The site on the POTRA domain of Streptococcus pyogenes (serotype M2) cell division protein DivIB posed a problem of mixed chemistry. A helix and the loop after it placed charged side chains, hydrophobic ones and exposed backbone close together, so a binder had to cover nonpolar surface without leaving the neighbouring polar groups unpaired.

Target sequence: SKKKEFSVRGNHQTNLDELIKASKVKASDYWLTLLISPGQYERPILRTIPWVKSVHLSYHFPNHFLFNVIEF

Starting nanobody (VHH, 124 residues): QVQLVESGGGMVQPGGSLRLSCAASGFTSSVPFMSWVRRAPGKGPEWVSTIRLRDGSTSYADSVKGRFTISRDNAKNTLYLQMNSLKPEDTALYYCTARSVEDYGDDYEVLDYWGQGTQVTVSS

Computed backbone of the complex, before any changes:
Amino acid sequence: SKKKEFSVRGNHQTNLDELIKASKVKASDYWLTLLISPGQYERPILRTIPWVKSVHLSYHFPNHFLFNVIEF
Amino acid sequence: QVQLVESGGGMVQPGGSLRLSCAASGFTSSVPFMSWVRRAPGKGPEWVSTIRLRDGSTSYADSVKGRFTISRDNAKNTLYLQMNSLKPEDTALYYCTARSVEDYGDDYEVLDYWGQGTQVTVSS
């Protein structure tokens, strides 16, 4: 099966590894869950990384997921 | 109603110390963390320090590590910032902040609360 690939945009202090860890996303998660319920992955980021003002997780075909971040 | 009120700012010489306080009221136990953020003249906000309310763990910006200590008195709902070895570049308006993340079924809302700030001026 294809591996989920992640990237980040809008970050200055936060790196991608911190976002992935904070989001609690797992390799075993269904792609549909990330697409339909991105809030499930966004909320833990907002609860753990104080300088992140907002984060939006979006899907880009076929296996790419982007964290759009606004920092303070 | 949520309120954050900072105090303890003032003028000090380089090398001096100050202790900032933030009186918090109106919060529920769902607040994950509280932070200090500062804004120097002509600059945007800079995160300084955070304390997580669940376990008391702390984090600091590199520019203040070893000099500043964040703490909280749960009984008084008061957040503190002990600032030692102050430098002119620490001059700023210091804000106490808190974040609430509220769930609505599949969605959520982020509320960031800020006090009015307390001025710290470090000059010789």

All structures were generated computationally, and all binding effects were predicted from those interfaces rather than measured. Residues were numbered sequentially along each chain, without an antibody scheme.

At the start, the binder's CDR3 lay along the target helix at Arg43, Leu46 and Arg47, with binder Asp103 forming salt bridges to the arginines. CDR1 and CDR2 met the target around Arg47 and Pro50, while framework Trp47 and Trp114 rested against target Trp51 and Phe72, respectively.

Following V101E in CDR3, the predicted complex was far less stable than with the starting baseline. Binder Val101 had nestled against target Leu46 and Arg47, with its backbone hydrogen-bonded to Arg47. The mutant could not be placed reliably, but the cost of putting a carboxylate against leucine probably outweighed any attraction to the arginine.

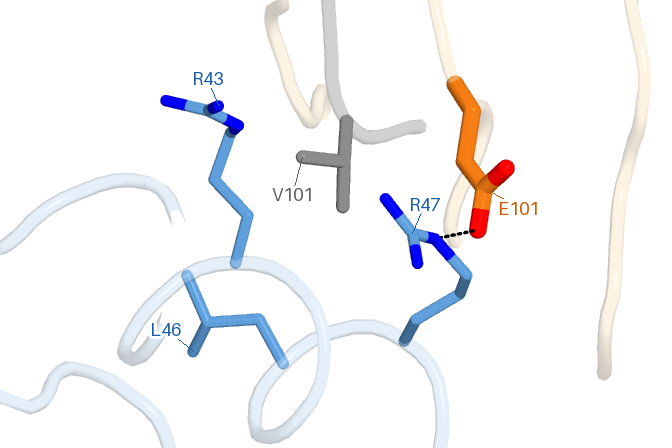
V101E beside target Arg43, Leu46 and Arg47, with the old side chain gray, the new one orange and target residues blue. Each close-up shows one of several predicted models, with close polar atoms joined by dashes; the text goes by what most predictions agree on, which may be fewer bonds.

With Y108D, also in CDR3, modelled binding suffered badly. Binder Tyr108 had stretched across target Gly39, Glu42, Arg43 and Leu46 and hydrogen-bonded to Glu42. No dependable arrangement emerged for the mutant. Aspartate was presumably too short to cover this helix face, and its charge may have repelled the target glutamate.

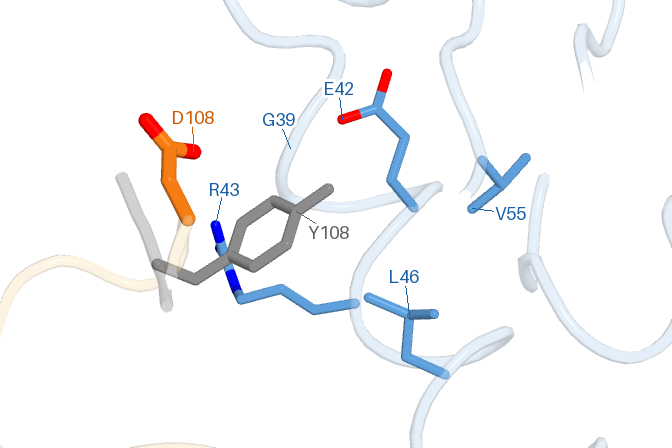
Y108D among target Gly39, Glu42, Arg43, Leu46 and Val55.

The computed consequence of R52D in CDR2 was essentially no difference in complex formation, and the baseline stood. Binder Arg52 had only grazed target Arg47 and Thr48, and aspartate made no lasting contact. Nearby, binder Arg54 gained a hydrogen bond to the backbone of target Arg47, which may have offset any small loss.

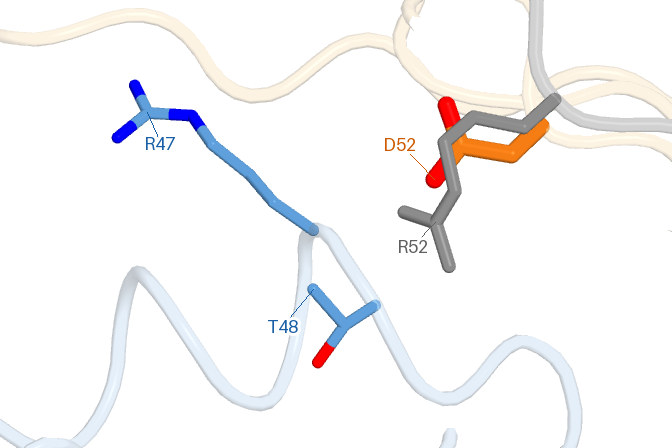
R52D near target Arg47 and Thr48.

When E109D was made in CDR3, predicted recognition of the target continued much as before, and the substitution was not kept. Neither acid engaged the target steadily. Binder Trp47, Arg52 and Asp103 gained packing against target Gln13, Thr48 and Arg43, respectively, while binder Trp114 left target Phe72, with no evident net benefit.

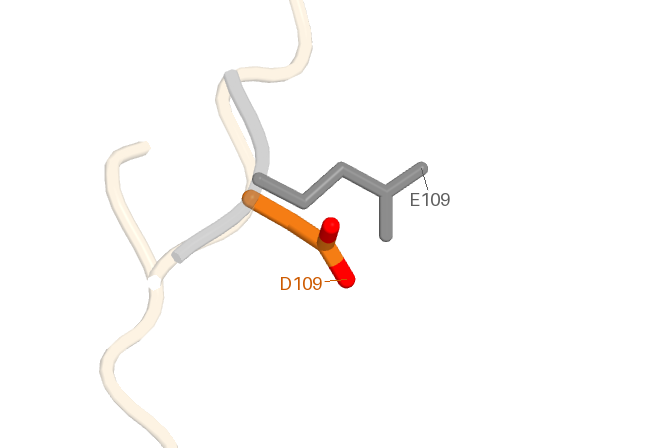
E109D, with no target residue close enough to be drawn.

As far as predicted binding went, R52N was detrimental. Asparagine merely brushed target Arg47, where arginine had also skimmed Thr48. Elsewhere, binder Asp106 gained a hydrogen bond to target Ser37, and binder Tyr108 to the backbone of target Val55. These contacts did not explain the decline, especially since aspartate had been tolerated.

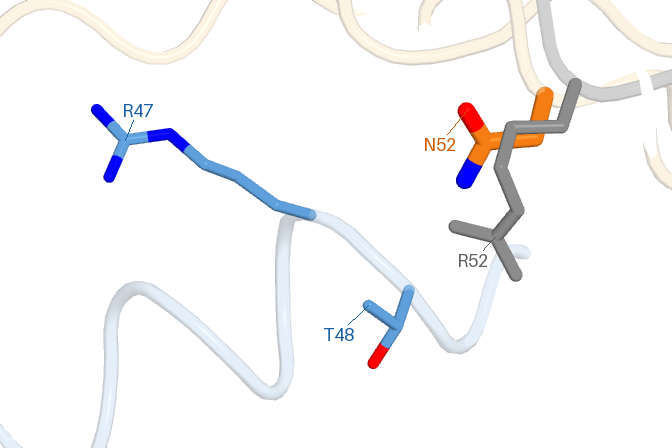
R52N near target Arg47 and Thr48.

R52Y seemed to enhance computed affinity, and this mutant became the baseline. In place of arginine's glancing touch, binder Tyr52 lay against target Thr48 and hydrogen-bonded to its backbone. A rigid ring tipped with a hydroxyl plausibly suited the end of the helix, where backbone groups often lack partners within their own chain.

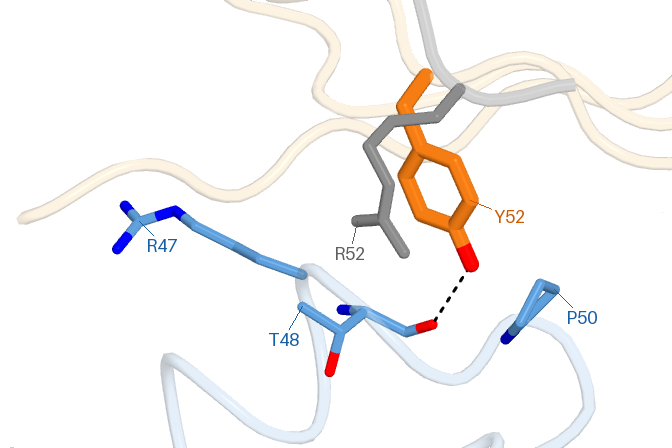
R52Y with target Arg47, Thr48 and Pro50.

Following R99L in CDR3, the modelled complex was much less stable. In the baseline, binder Arg99 had hydrogen-bonded to the target backbone at Leu46, Ile49, Pro50 and Val52. A leucine side chain could donate no such bonds, and the mutant's position on the target was uncertain. The arginine probably served as an anchor, its guanidinium group matching the carbonyls where helix turned into loop.

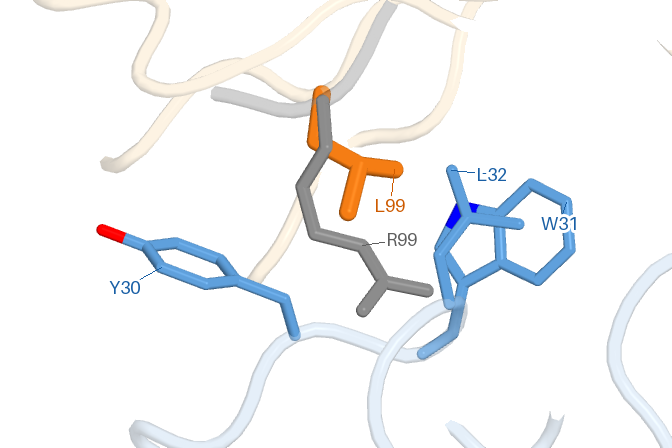
R99L, with the old binder laid onto the new pose near target Tyr30, Trp31 and Leu32.

In the case of V101I, predicted binding improved slightly, and the substitution joined R52Y in the baseline. Isoleucine sat against target Leu46 and Arg47 just as valine had. Its extra carbon may have fitted a little more snugly against the leucine and the nonpolar stem of the arginine, consistent with glutamate's poor showing here.

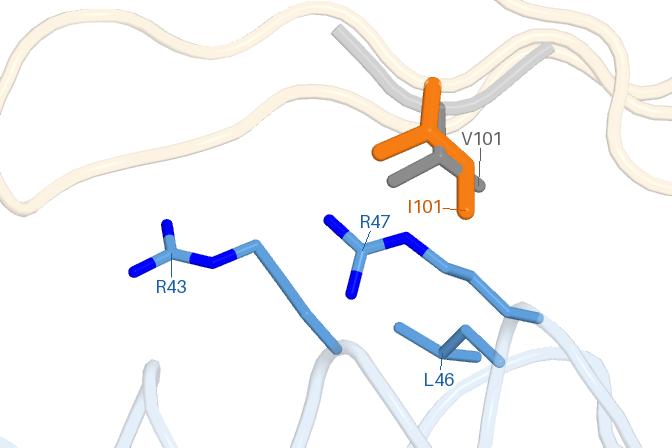
V101I beside target Arg43, Leu46 and Arg47.

For S35I in CDR1, the predicted effect on complex formation was a loss. Binder Ser35 had hardly reached target Pro50, whereas isoleucine pressed against it. However, binder Tyr108 lost contact with target Gly39, and binder Trp114 with target Phe72. The added bulk may have shifted the nanobody, gaining local contact at the expense of the wider fit.

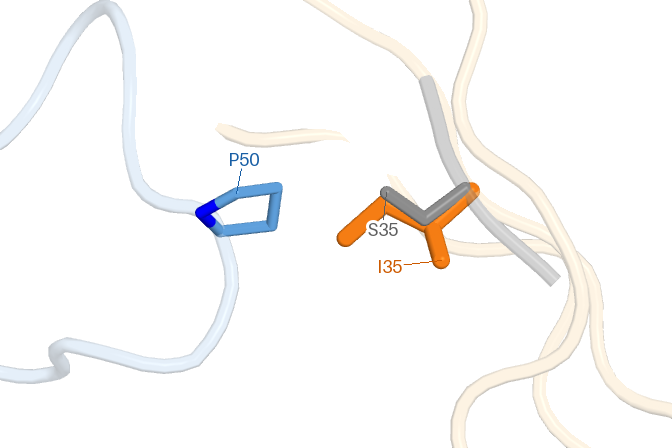
S35I next to target Pro50.

Once Y52N was made, modelled recognition deteriorated sharply. The packing and backbone hydrogen bond at target Thr48 disappeared, and asparagine found no steady partner, probably for lack of reach. New contacts from binder Trp47 to target Pro50 and from binder Ile101 to target Arg43 did not compensate.

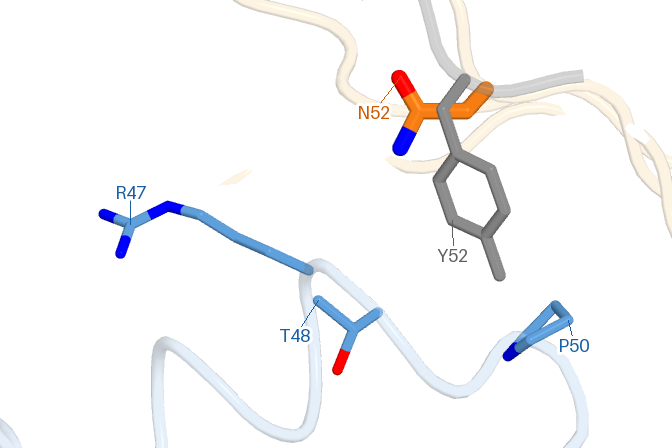
Y52N with target Arg47, Thr48 and Pro50.

For computed binding to the target, Y52F was detrimental, so tyrosine stayed. Phenylalanine lay against target Thr48 and Pro50 but lacked the hydroxyl needed for the backbone hydrogen bond. Binder Trp47 gained contact with target Pro50, while binder Pro32 and Asp112 parted from target Arg47 and Phe72, respectively. The decline was milder than with asparagine, suggesting that ring and hydroxyl each contributed.

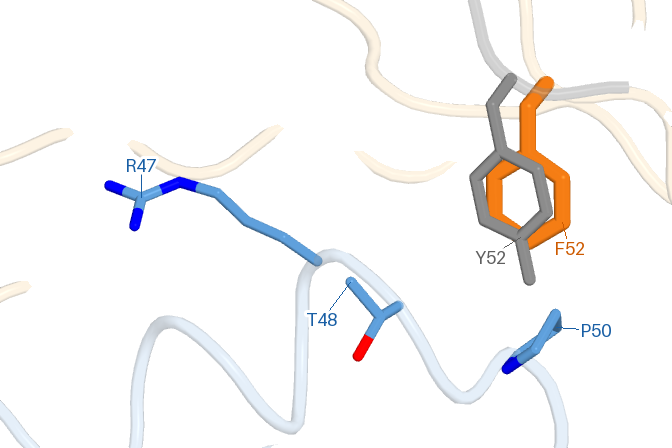
Y52F with target Arg47, Thr48 and Pro50.

D106Q in CDR3 seemed to leave predicted affinity intact, and it was not carried forward. Binder Asp106 had scarcely met target Arg43. Glutamine hydrogen-bonded to target Ser37 and, through its own backbone, to Arg43. At the rim of the interface, these bonds may have been worth little more than the bonds to water they replaced.

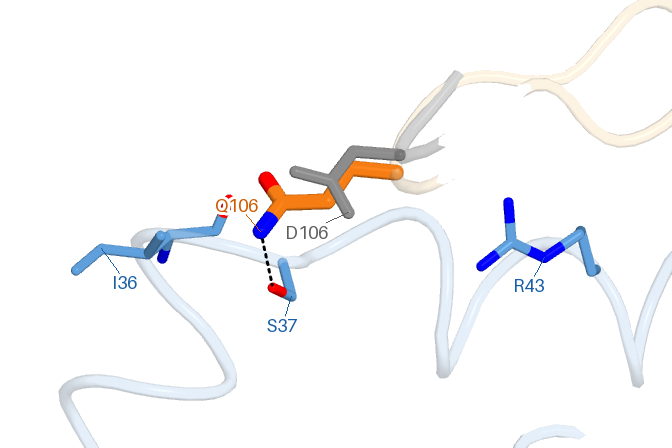
D106Q near target Ile36, Ser37 and Arg43.

After Y108N, the computed complex was far less stable. Asparagine kept neither tyrosine's packing along the helix nor its hydrogen bond to target Glu42. Binder Arg99 and Ile101 also lost their packing against target Leu46, and binder Pro32 against target Arg47, although binder Asp107 gained a salt bridge to target Arg43. Since neutral asparagine fared badly as aspartate had, loss of the large aromatic side chain seemed a likelier common cause than charge.

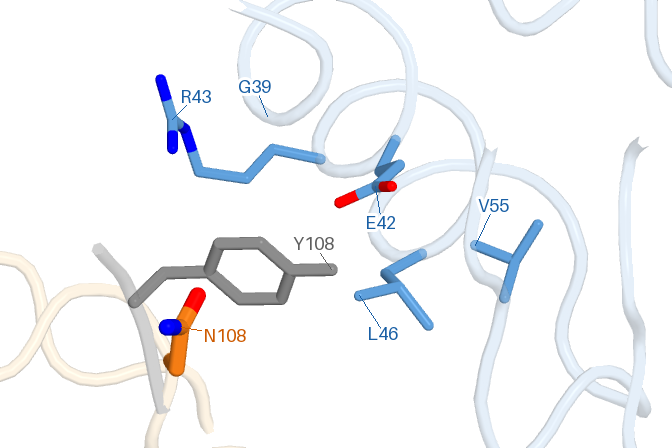
Y108N among target Gly39, Glu42, Arg43, Leu46 and Val55.

As for P32D in CDR1, predicted binding improved, and the mutant became the baseline. Binder Pro32 had leaned against target Arg47, and aspartate preserved that contact while adding a salt bridge. Binder Trp47 also gained contact with target Pro50, and binder Asp112 lost contact with target Phe72. Charge pairing probably supplied the gain: unlike binder position 101, this position met the arginine without also lying against target Leu46.

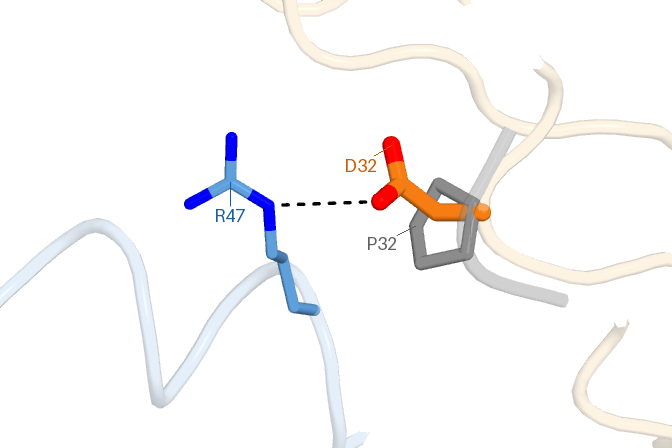
P32D beside target Arg47.

The best design overall was P32D+R52Y+V101I. It was predicted to bind far better than the starting nanobody, although confidence in its modelled interface was only moderate.

Final sequence: QVQLVESGGGMVQPGGSLRLSCAASGFTSSVDFMSWVRRAPGKGPEWVSTIYLRDGSTSYADSVKGRFTISRDNAKNTLYLQMNSLKPEDTALYYCTARSIEDYGDDYEVLDYWGQGTQVTVSS

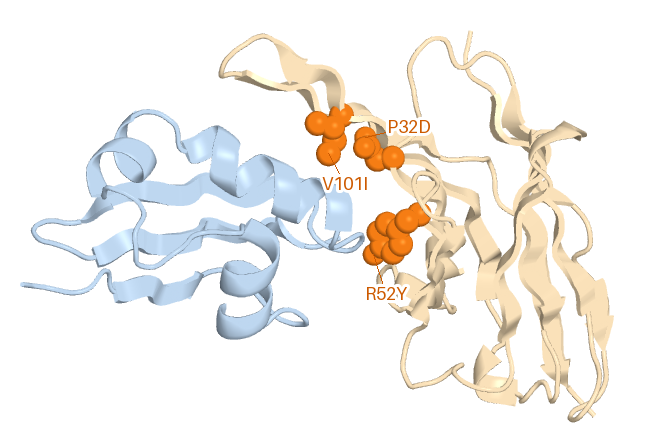
The whole final complex, with the target pale blue, the binder pale orange and the side chains of P32D+R52Y+V101I as orange spheres.

Taken together, the predictions favored a binder anchored through CDR3: Arg99 to bond with the target backbone, Tyr108 to cover the helix and reach target Glu42, and a branched hydrophobic residue at 101, with isoleucine slightly preferred, against target Leu46 and Arg47. Around that core, they favored binder Tyr52, hydroxyl included, at target Thr48, and binder Asp32 paired with target Arg47. Binder Phe33, Trp47, Thr50, Asp103, Asp107, Val110 and Trp114 also lined the final interface, but their preferences were not tested.

The predictions argued against an acid at binder position 101, leucine at 99, short polar residues at 108, the bulk of isoleucine at 35, and trading Tyr52 for asparagine or phenylalanine. The substitutions tried at 106 and 109 offered no clear benefit. Negative charge was favored where it could pair with a target arginine while leaving the cover over target Leu46 intact.